Researcher: The target is a helix-turn-helix transcriptional regulator from Macrococcus, possibly just one domain. The site spans helices and adjoining loops, with charged side chains beside a hydrophobic patch.

Target sequence: MDLIKPPNLKLKQYMIEHDIKQKELAKVLGITQSLFSQKINENRSTFSLEEVRLLCAYLGLNMHEYFFEENVPKLGLKIKED

Starting antibody Fv: VH: QVQLQESGAEVMKPGASVKISCKATGYTFIRDFIEWVKQRPGHGLEWIGEILPLNGFTYYNEKFKGKATFTADTSSNTAYMQLSSLTSEDSAVYYCARAPNKGGYWGQGTTLTVSS VL: DIELTQSPATLSVTPGDSVSLSCRASQSVSNDLHWYQQKSHESPRLLIKYVNRLMSGIPSRFSGSGSGTDFTLSINSVETEDFGMYFCQQTKSDTDTFGGGTKLEIK

Here is the predicted structure of the unmutated complex.
Amino acid sequence: MDLIKPPNLKLKQYMIEHDIKQKELAKVLGITQSLFSQKINENRSTFSLEEVRLLCAYLGLNMHEYFFEENVPKLGLKIKED
Amino acid sequence: QVQLQESGAEVMKPGASVKISCKATGYTFIRDFIEWVKQRPGHGLEWIGEILPLNGFTYYNEKFKGKATFTADTSSNTAYMQLSSLTSEDSAVYYCARAPNKGGYWGQGTTLTVSS
Amino acid sequence: DIELTQSPATLSVTPGDSVSLSCRASQSVSNDLHWYQQKSHESPRLLIKYVNRLMSGIPSRFSGSGSGTDFTLSINSVETEDFGMYFCQQTKSDTDTFGGGTKLEIK
Repeated sequence: MDLIKPPNLKLKQYMIEHDIKQKELAKVLGITQSLFSQKINENRSTFSLEEVRLLCAYLGLNMHEYFFEENVPKLGLKIKED
Repeated sequence: QVQLQESGAEVMKPGASVKISCKATGYTFIRDFIEWVKQRPGHGLEWIGEILPLNGFTYYNEKFKGKATFTADTSSNTAYMQLSSLTSEDSAVYYCARAPNKGGYWGQGTTLTVSS
Repeated sequence: DIELTQSPATLSVTPGDSVSLSCRASQSVSNDLHWYQQKSHESPRLLIKYVNRLMSGIPSRFSGSGSGTDFTLSINSVETEDFGMYFCQQTKSDTDTFGGGTKLEIK
């Protein structure tokens, strides 16, 4: 289709760099790992605003930078300092 | 420096309850799970479960459901594990710890002795 | 629960020997396998995370290998401070488990 960039790429990259598995974040959200996988890949499900807030609170991430700049070619942006 | 400081040794009678504390310093307490682990002499290590202080999420190893209860006090950066209905099988060293991806830091251990 | 079986239970060696400690999982744990050292009267110390990633401050004589179900901790030229217990831990499943341990002792 026209998916040039994977959904939630900055979050996925952050997870790899910091040894954070989907299982860990699924626990943070109180959902199954299967459902987390669907949400992070935007496979018939997406993160709710409350889930985004909780993930950012847990990880210390800037919400706008990681969740609201999608579909813009910003690969290689440095991770916001905590 | 990340440090997990546990409460002191306890001697208890069967049927009692005990609460072990784990005070965390050197990192943002609410942004990390606290794991609890049991070690009996000659029996290795058993994972009891974990708590996330951020939202109070807990997960327990099925073997310890009904035995262990986790809480956390974010104002004092302290996690707690309560063990209920103590028996001699609960005599062990109990550790609080952080997961390997978070440095794998462990408390010094709390020795619990349950004797009649 | 994913069962971890460590072998041998006891390994008697002379300082300077090189050794390998085995950890076998009852089902795949992917790369979510970690190694700890525990000396007498001390808390466990994380040596290696994710199969082969040496923790800061751990001597380079320690290394790890394996994948899936079969994992090895290697110590090249054992030193006297290396004697103690060694445990593997899996973090793949929702319930973590540890191996039964290998005691490394002086011959």

Modeller: All structures and binding effects here are inferred by computation, not observed. Numbering runs sequentially along each chain. Antibody residues are marked heavy or light; unmarked residues are the target's.

Researcher: Heavy Leu52 packs against Val28 and Tyr58, and light Asp32 forms a salt bridge with Lys21. Is the binder improved by heavy L52F/light D32E?

Modeller: It appears not; predicted binding worsens sharply. No reliable pose emerges, so contacts cannot explain why.

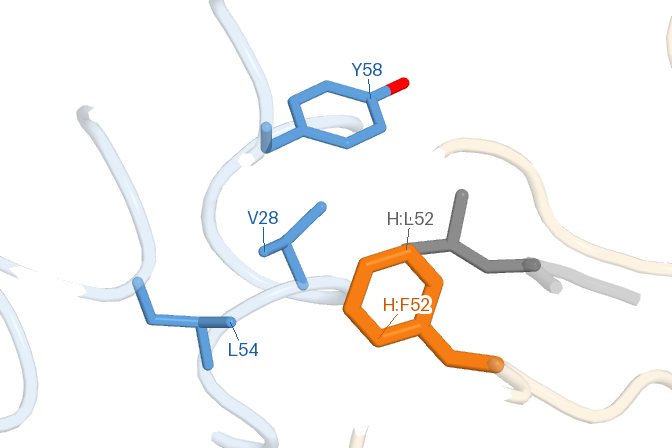
Heavy L52F near Val28, Leu54 and Tyr58, with the old side chain gray, the new one orange and target residues blue. The close-ups each come from a single predicted structure, whose polar contacts are dashed; the text follows the consensus of the predictions, so the two can differ.

Researcher: Heavy Asp32 grazes Tyr58. What is the expected outcome of heavy D32T?

Modeller: Probably improved binding, making this the best design so far. Threonine also just grazes Tyr58, and heavy Lys102 loses its hydrogen bond to that residue. Contacts don't explain the gain, though shedding charge beside a hydrophobic patch may help.

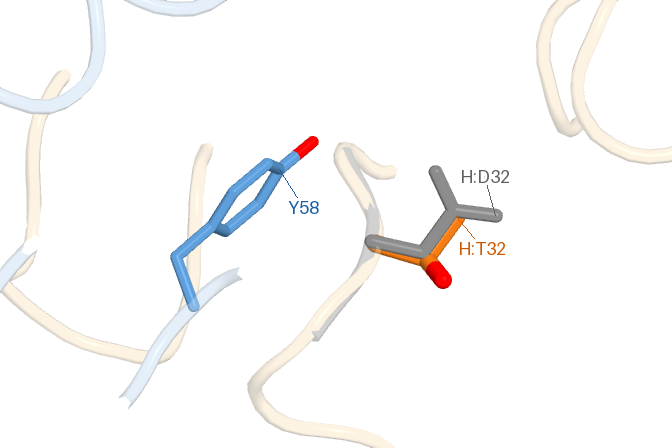
Heavy D32T beside Tyr58.

Researcher: Heavy Leu54 rests against Leu54, Ala57 and Tyr58; heavy Asn55 hydrogen-bonds to Val28's backbone. Could heavy L54I/N55D boost affinity?

Modeller: No, it likely reduces binding greatly. The pose is uncertain, but aspartate lacks asparagine's donor group and may sit poorly near backbone carbonyls.

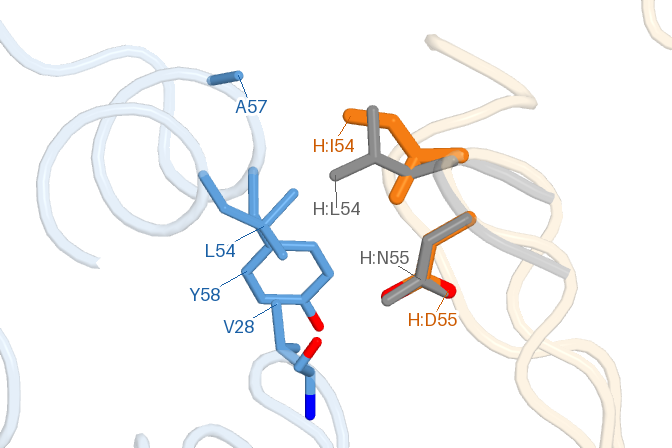
Heavy L54I/N55D near Val28, Leu54, Ala57 and Tyr58.

Researcher: Heavy Phe33 lies against Lys27, Val28 and Tyr58, and light Tyr50 against Asp19. Is heavy F33L/light Y50R likely to hurt?

Modeller: Yes, badly, in the prediction. Leucine only brushes Glu24, while arginine pairs with Asp19 but approaches the positive Lys21. Lost packing and repulsion may both contribute.

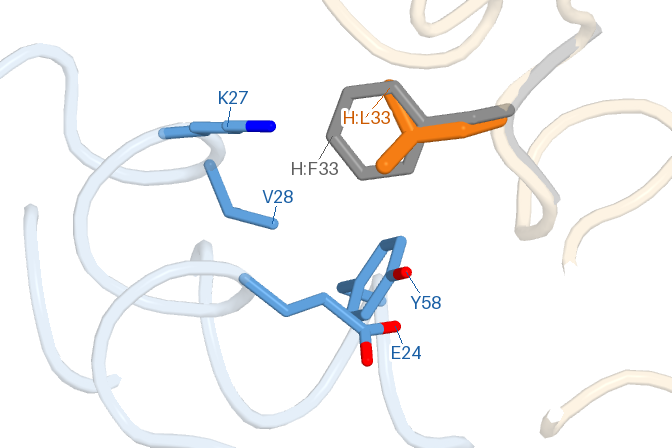
Heavy F33L near Glu24, Lys27, Val28 and Tyr58.

Researcher: Heavy Asn101 hydrogen-bonds to Glu24 and Asp19's backbone; light Ser93 bonds through its backbone to Lys23. Would ordering heavy N101D/light S93A give me a better binder?

Modeller: No, a worse one is predicted. Alanine keeps the backbone bond, but aspartate loses both bonds and sits near Glu24, probably repelling it. Light-chain salt bridges to Asp19 and Lys21 also disappear.

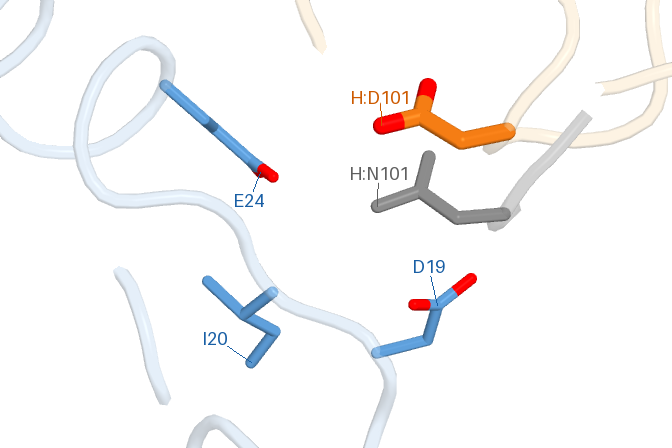
Heavy N101D near Asp19, Ile20 and Glu24.

Researcher: Heavy Asn55 bonds to Val28's backbone, and heavy Phe57 leans on Lys27. Claim: heavy N55V/F57R beats the best design so far. Agree or disagree?

Modeller: Agree, it is predicted to bind better and is carried forward. Valine merely grazes Leu54, but arginine takes over the Val28 bond and meets Gly30. Heavy Tyr59 now packs against Lys27 and bonds to its backbone. Donors plausibly suit the exposed carbonyls at this helix end.

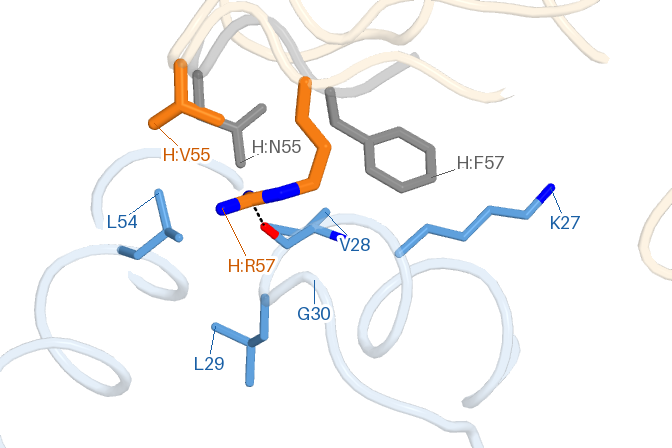
Heavy N55V/F57R near Lys27, Val28, Leu29, Gly30 and Leu54.

Researcher: Heavy Leu52 contacts Val28 and Tyr58, and light Ser93's backbone holds Lys23. Is the binder improved by heavy L52Y/light S93T?

Modeller: It appears so in the prediction, and both replacements stay. Each keeps its predecessor's contacts. Heavy Arg57 reaches Leu29 and light Lys92 bonds to Lys23, although heavy Arg31 and heavy Leu54 lose contacts. The pair may seat the loops better; neither earns credit alone.

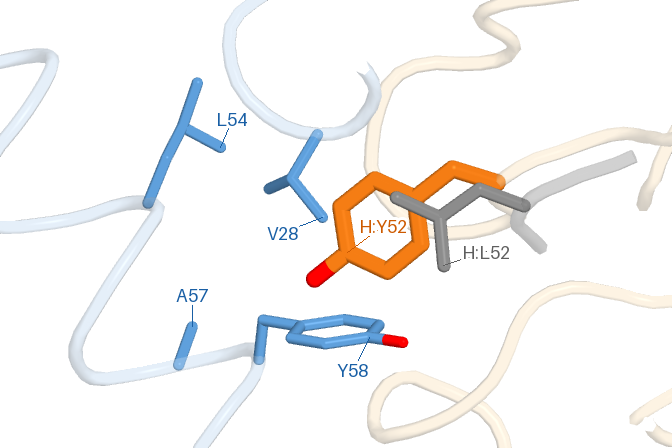
Heavy L52Y near Val28, Leu54, Ala57 and Tyr58.

Researcher: Light Asp94 skims Lys23 and Lys27. What is the expected outcome of light D94E?

Modeller: Probably unchanged binding, so aspartate stays. Glutamate only skims Lys23, suggesting that extra reach offers little here.

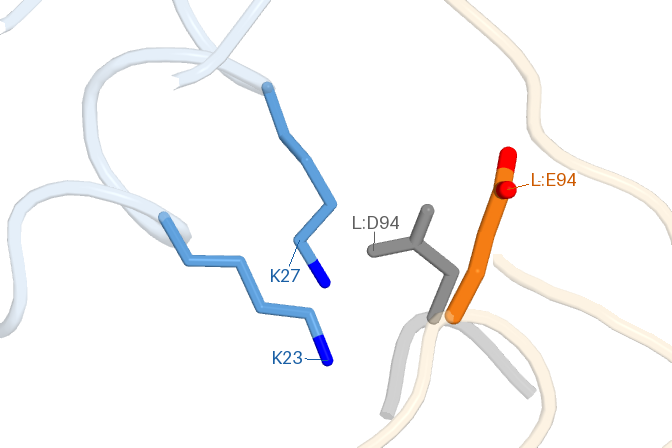
Light D94E near Lys23 and Lys27.

Researcher: Heavy Phe33 covers Lys27, Val28 and Tyr58; light Lys92's backbone bonds to Lys23. Could heavy F33I/light K92W boost affinity?

Modeller: No, it likely reduces binding. Tryptophan preserves the backbone bond, but isoleucine packs against Glu24 instead. A branched side chain may fill this spot less well than a ring.

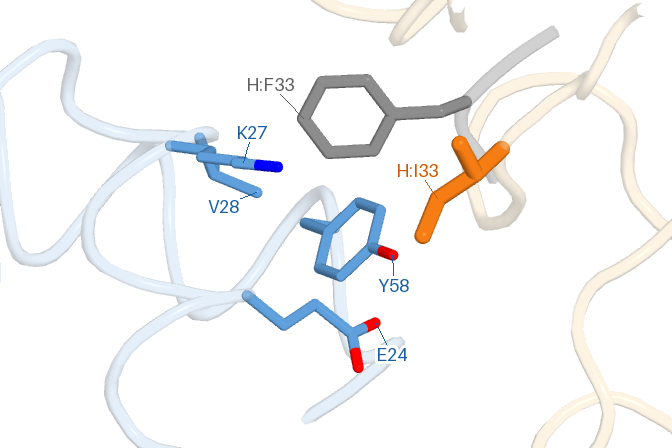
Heavy F33I near Glu24, Lys27, Val28 and Tyr58.

Researcher: Heavy Arg31 rests on Gly60, and light Tyr50 on Asp19. Is heavy R31F/light Y50D likely to hurt?

Modeller: Yes, a large loss is predicted. Phenylalanine contacts Ala57, while aspartate sits close to Asp19, plausibly repelling it. Heavy Asn101 also loses its bond to Asp19.

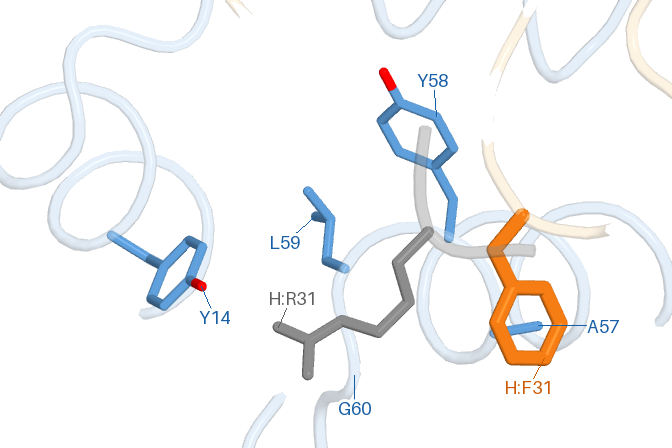
Heavy R31F near Tyr14, Ala57, Tyr58, Leu59 and Gly60.

Researcher: Heavy Leu54 now only brushes Leu54 and Ala57; light Asp32 pairs with Lys21. Would ordering heavy L54V/light D32E give me a better binder?

Modeller: No, an equivalent one is predicted, so neither is kept. Valine packs against Leu54 and Tyr58, glutamate merely grazes Lys21, and heavy Phe33 trades its usual partners for Glu24. Light Lys49 gains a salt bridge to Asp19, so gains and losses may cancel.

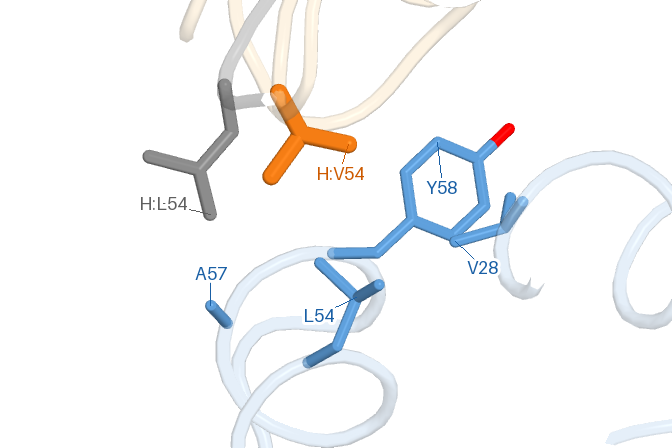
Heavy L54V near Val28, Leu54, Ala57 and Tyr58.

Researcher: Heavy Tyr52 sits against Val28 and Tyr58; light Arg53 pairs with Asp19. Claim: heavy Y52H/light R53L binds better. Agree or disagree?

Modeller: Disagree; predicted binding is far worse. Histidine keeps both contacts, leucine makes no steady one, and light Asp32 loses its Lys21 bridge. A smaller, more polar ring may suit the patch poorly, but the replacements cannot be separated.

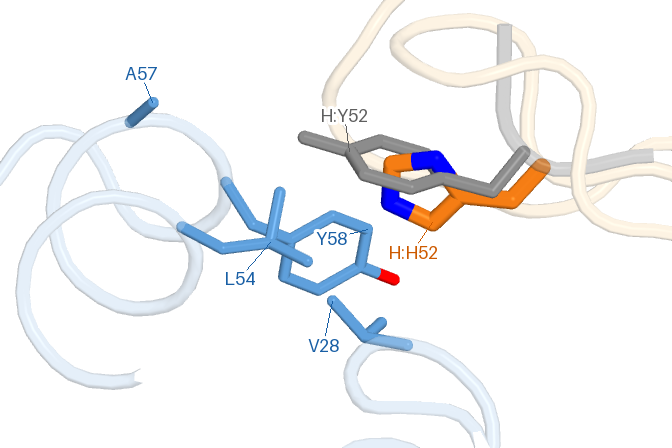
Heavy Y52H near Val28, Leu54, Ala57 and Tyr58.

Researcher: Heavy Tyr52 has those same partners, and light Thr91's backbone bonds to Lys23. Is the binder improved by heavy Y52F/light T91A?

Modeller: It appears not; predicted binding falls steeply. Both retain their contacts, and phenylalanine adds Leu54, so local contacts don't explain it. Elsewhere, the heavy Asn101 bond to Asp19 and light Asp32 bridge to Lys21 vanish, perhaps reflecting a shifted fit.

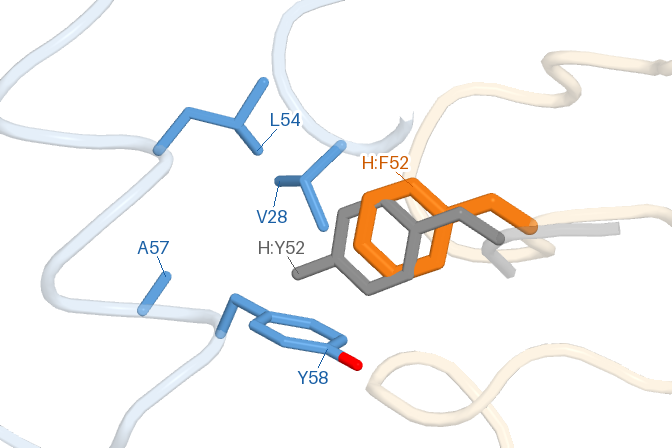
Heavy Y52F near Val28, Leu54, Ala57 and Tyr58.

Researcher: Heavy Thr32 grazes Tyr58; heavy Arg57 bonds to Val28's backbone and lies against Leu29 and Gly30. What is the expected outcome of heavy T32F/R57L?

Modeller: Probably much diminished binding. Phenylalanine finds no steady partner, and leucine only brushes Lys27, Val28 and Gly30. Losing arginine's reach and hydrogen bond is a plausible cause.

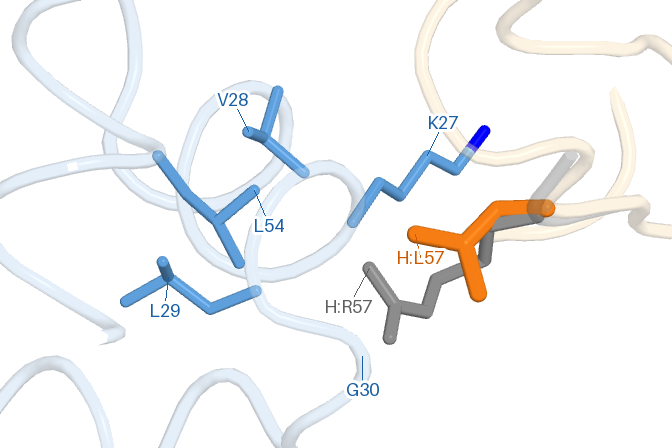
Heavy R57L near Lys27, Val28, Leu29, Gly30 and Leu54.

Researcher: Light Asp32 pairs with Lys21, and light Arg53 with Asp19. Could light D32E/R53D boost affinity?

Modeller: No, binding likely stays level, and neither is kept. Glutamate switches to Lys23, while the new aspartate has no steady contact. The light Arg53 bridge therefore seems dispensable, at least in this combination.

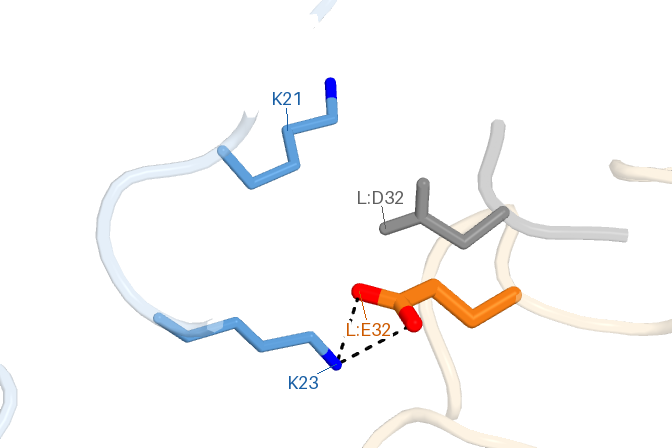
Light D32E near Lys21 and Lys23.

Researcher: Heavy Arg31 contacts Gly60; heavy Asn101 bonds to Asp19 and Glu24. Is heavy R31H/N101D likely to hurt?

Modeller: Yes, it likely hurts a great deal. Histidine packs against Ala57 and bonds to its backbone, but aspartate again swaps hydrogen bonds for probable repulsion from Glu24.

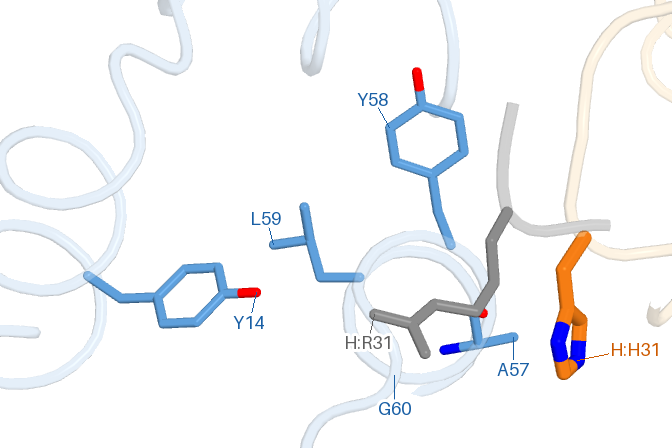
Heavy R31H near Tyr14, Ala57, Tyr58, Leu59 and Gly60.

Researcher: Heavy Tyr52 meets Val28 and Tyr58; heavy Tyr59 packs against Lys27 and bonds to its backbone. Would ordering heavy Y52N/Y59S give me a better binder?

Modeller: No, a worse one is expected. Asparagine only grazes Val28 and Tyr58, and serine loses steady contact. Both seem too short to replace the rings, despite new contacts from heavy Leu54 and heavy Arg57.

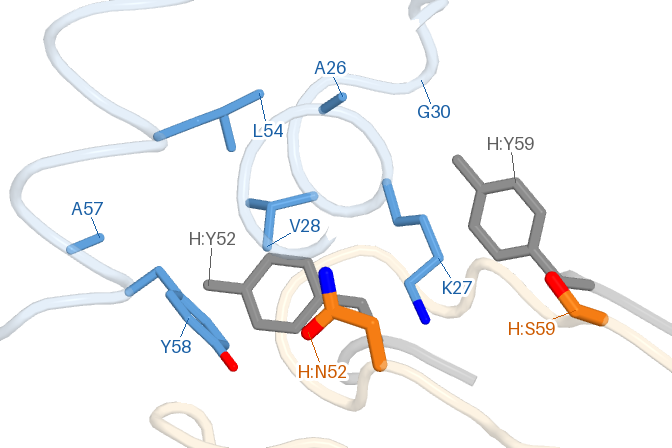
Heavy Y52N/Y59S near Ala26, Lys27, Val28, Gly30, Leu54, Ala57 and Tyr58.

Researcher: Which design is best overall?

Modeller: The one carrying heavy D32T/L52Y/N55V/F57R and light S93T. It is predicted to bind far better than the start, with a confidently modelled interface.

Its sequence: VH: QVQLQESGAEVMKPGASVKISCKATGYTFIRTFIEWVKQRPGHGLEWIGEIYPLVGRTYYNEKFKGKATFTADTSSNTAYMQLSSLTSEDSAVYYCARAPNKGGYWGQGTTLTVSS VL: DIELTQSPATLSVTPGDSVSLSCRASQSVSNDLHWYQQKSHESPRLLIKYVNRLMSGIPSRFSGSGSGTDFTLSINSVETEDFGMYFCQQTKTDTDTFGGGTKLEIK

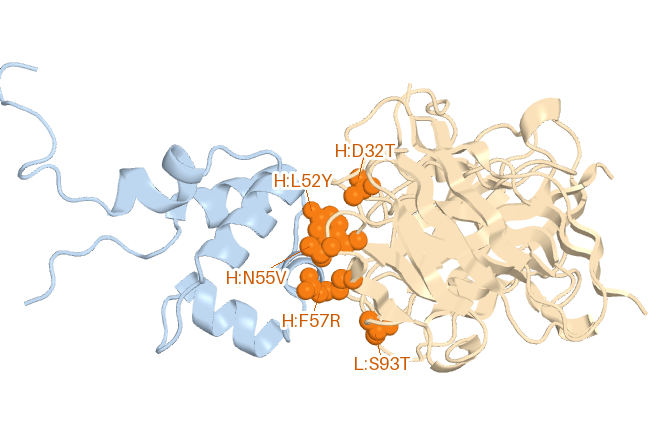
The whole final complex, with the target pale blue, the binder pale orange and side chains differing from the start as orange spheres.

Researcher: What does this target want from a binder?

Modeller: The predictions favor heavy Phe33 and heavy Tyr52 over Val28 and Tyr58, though a ring alone at heavy 52 is no guarantee. They favor long donors, heavy Arg57 and heavy Tyr59, at the backbone of Val28 and Lys27, and neutral threonine over aspartate at heavy 32.

Heavy Glu50 pairs with Lys27, and heavy Lys102 with Glu24. Heavy Asn101 supplies neutral hydrogen bonds to Asp19 and Glu24, light Tyr50 covers Asp19, and light Asp32 meets Lys21. Light 91 to 93 hold Lys23 through their backbone, which does not make their side chains interchangeable.

The predictions disfavor acids at heavy 101, either charge at light 50, aliphatic side chains at heavy 33, and shortening heavy 57 or 59. These cautions all come from paired replacements, so each is an inference.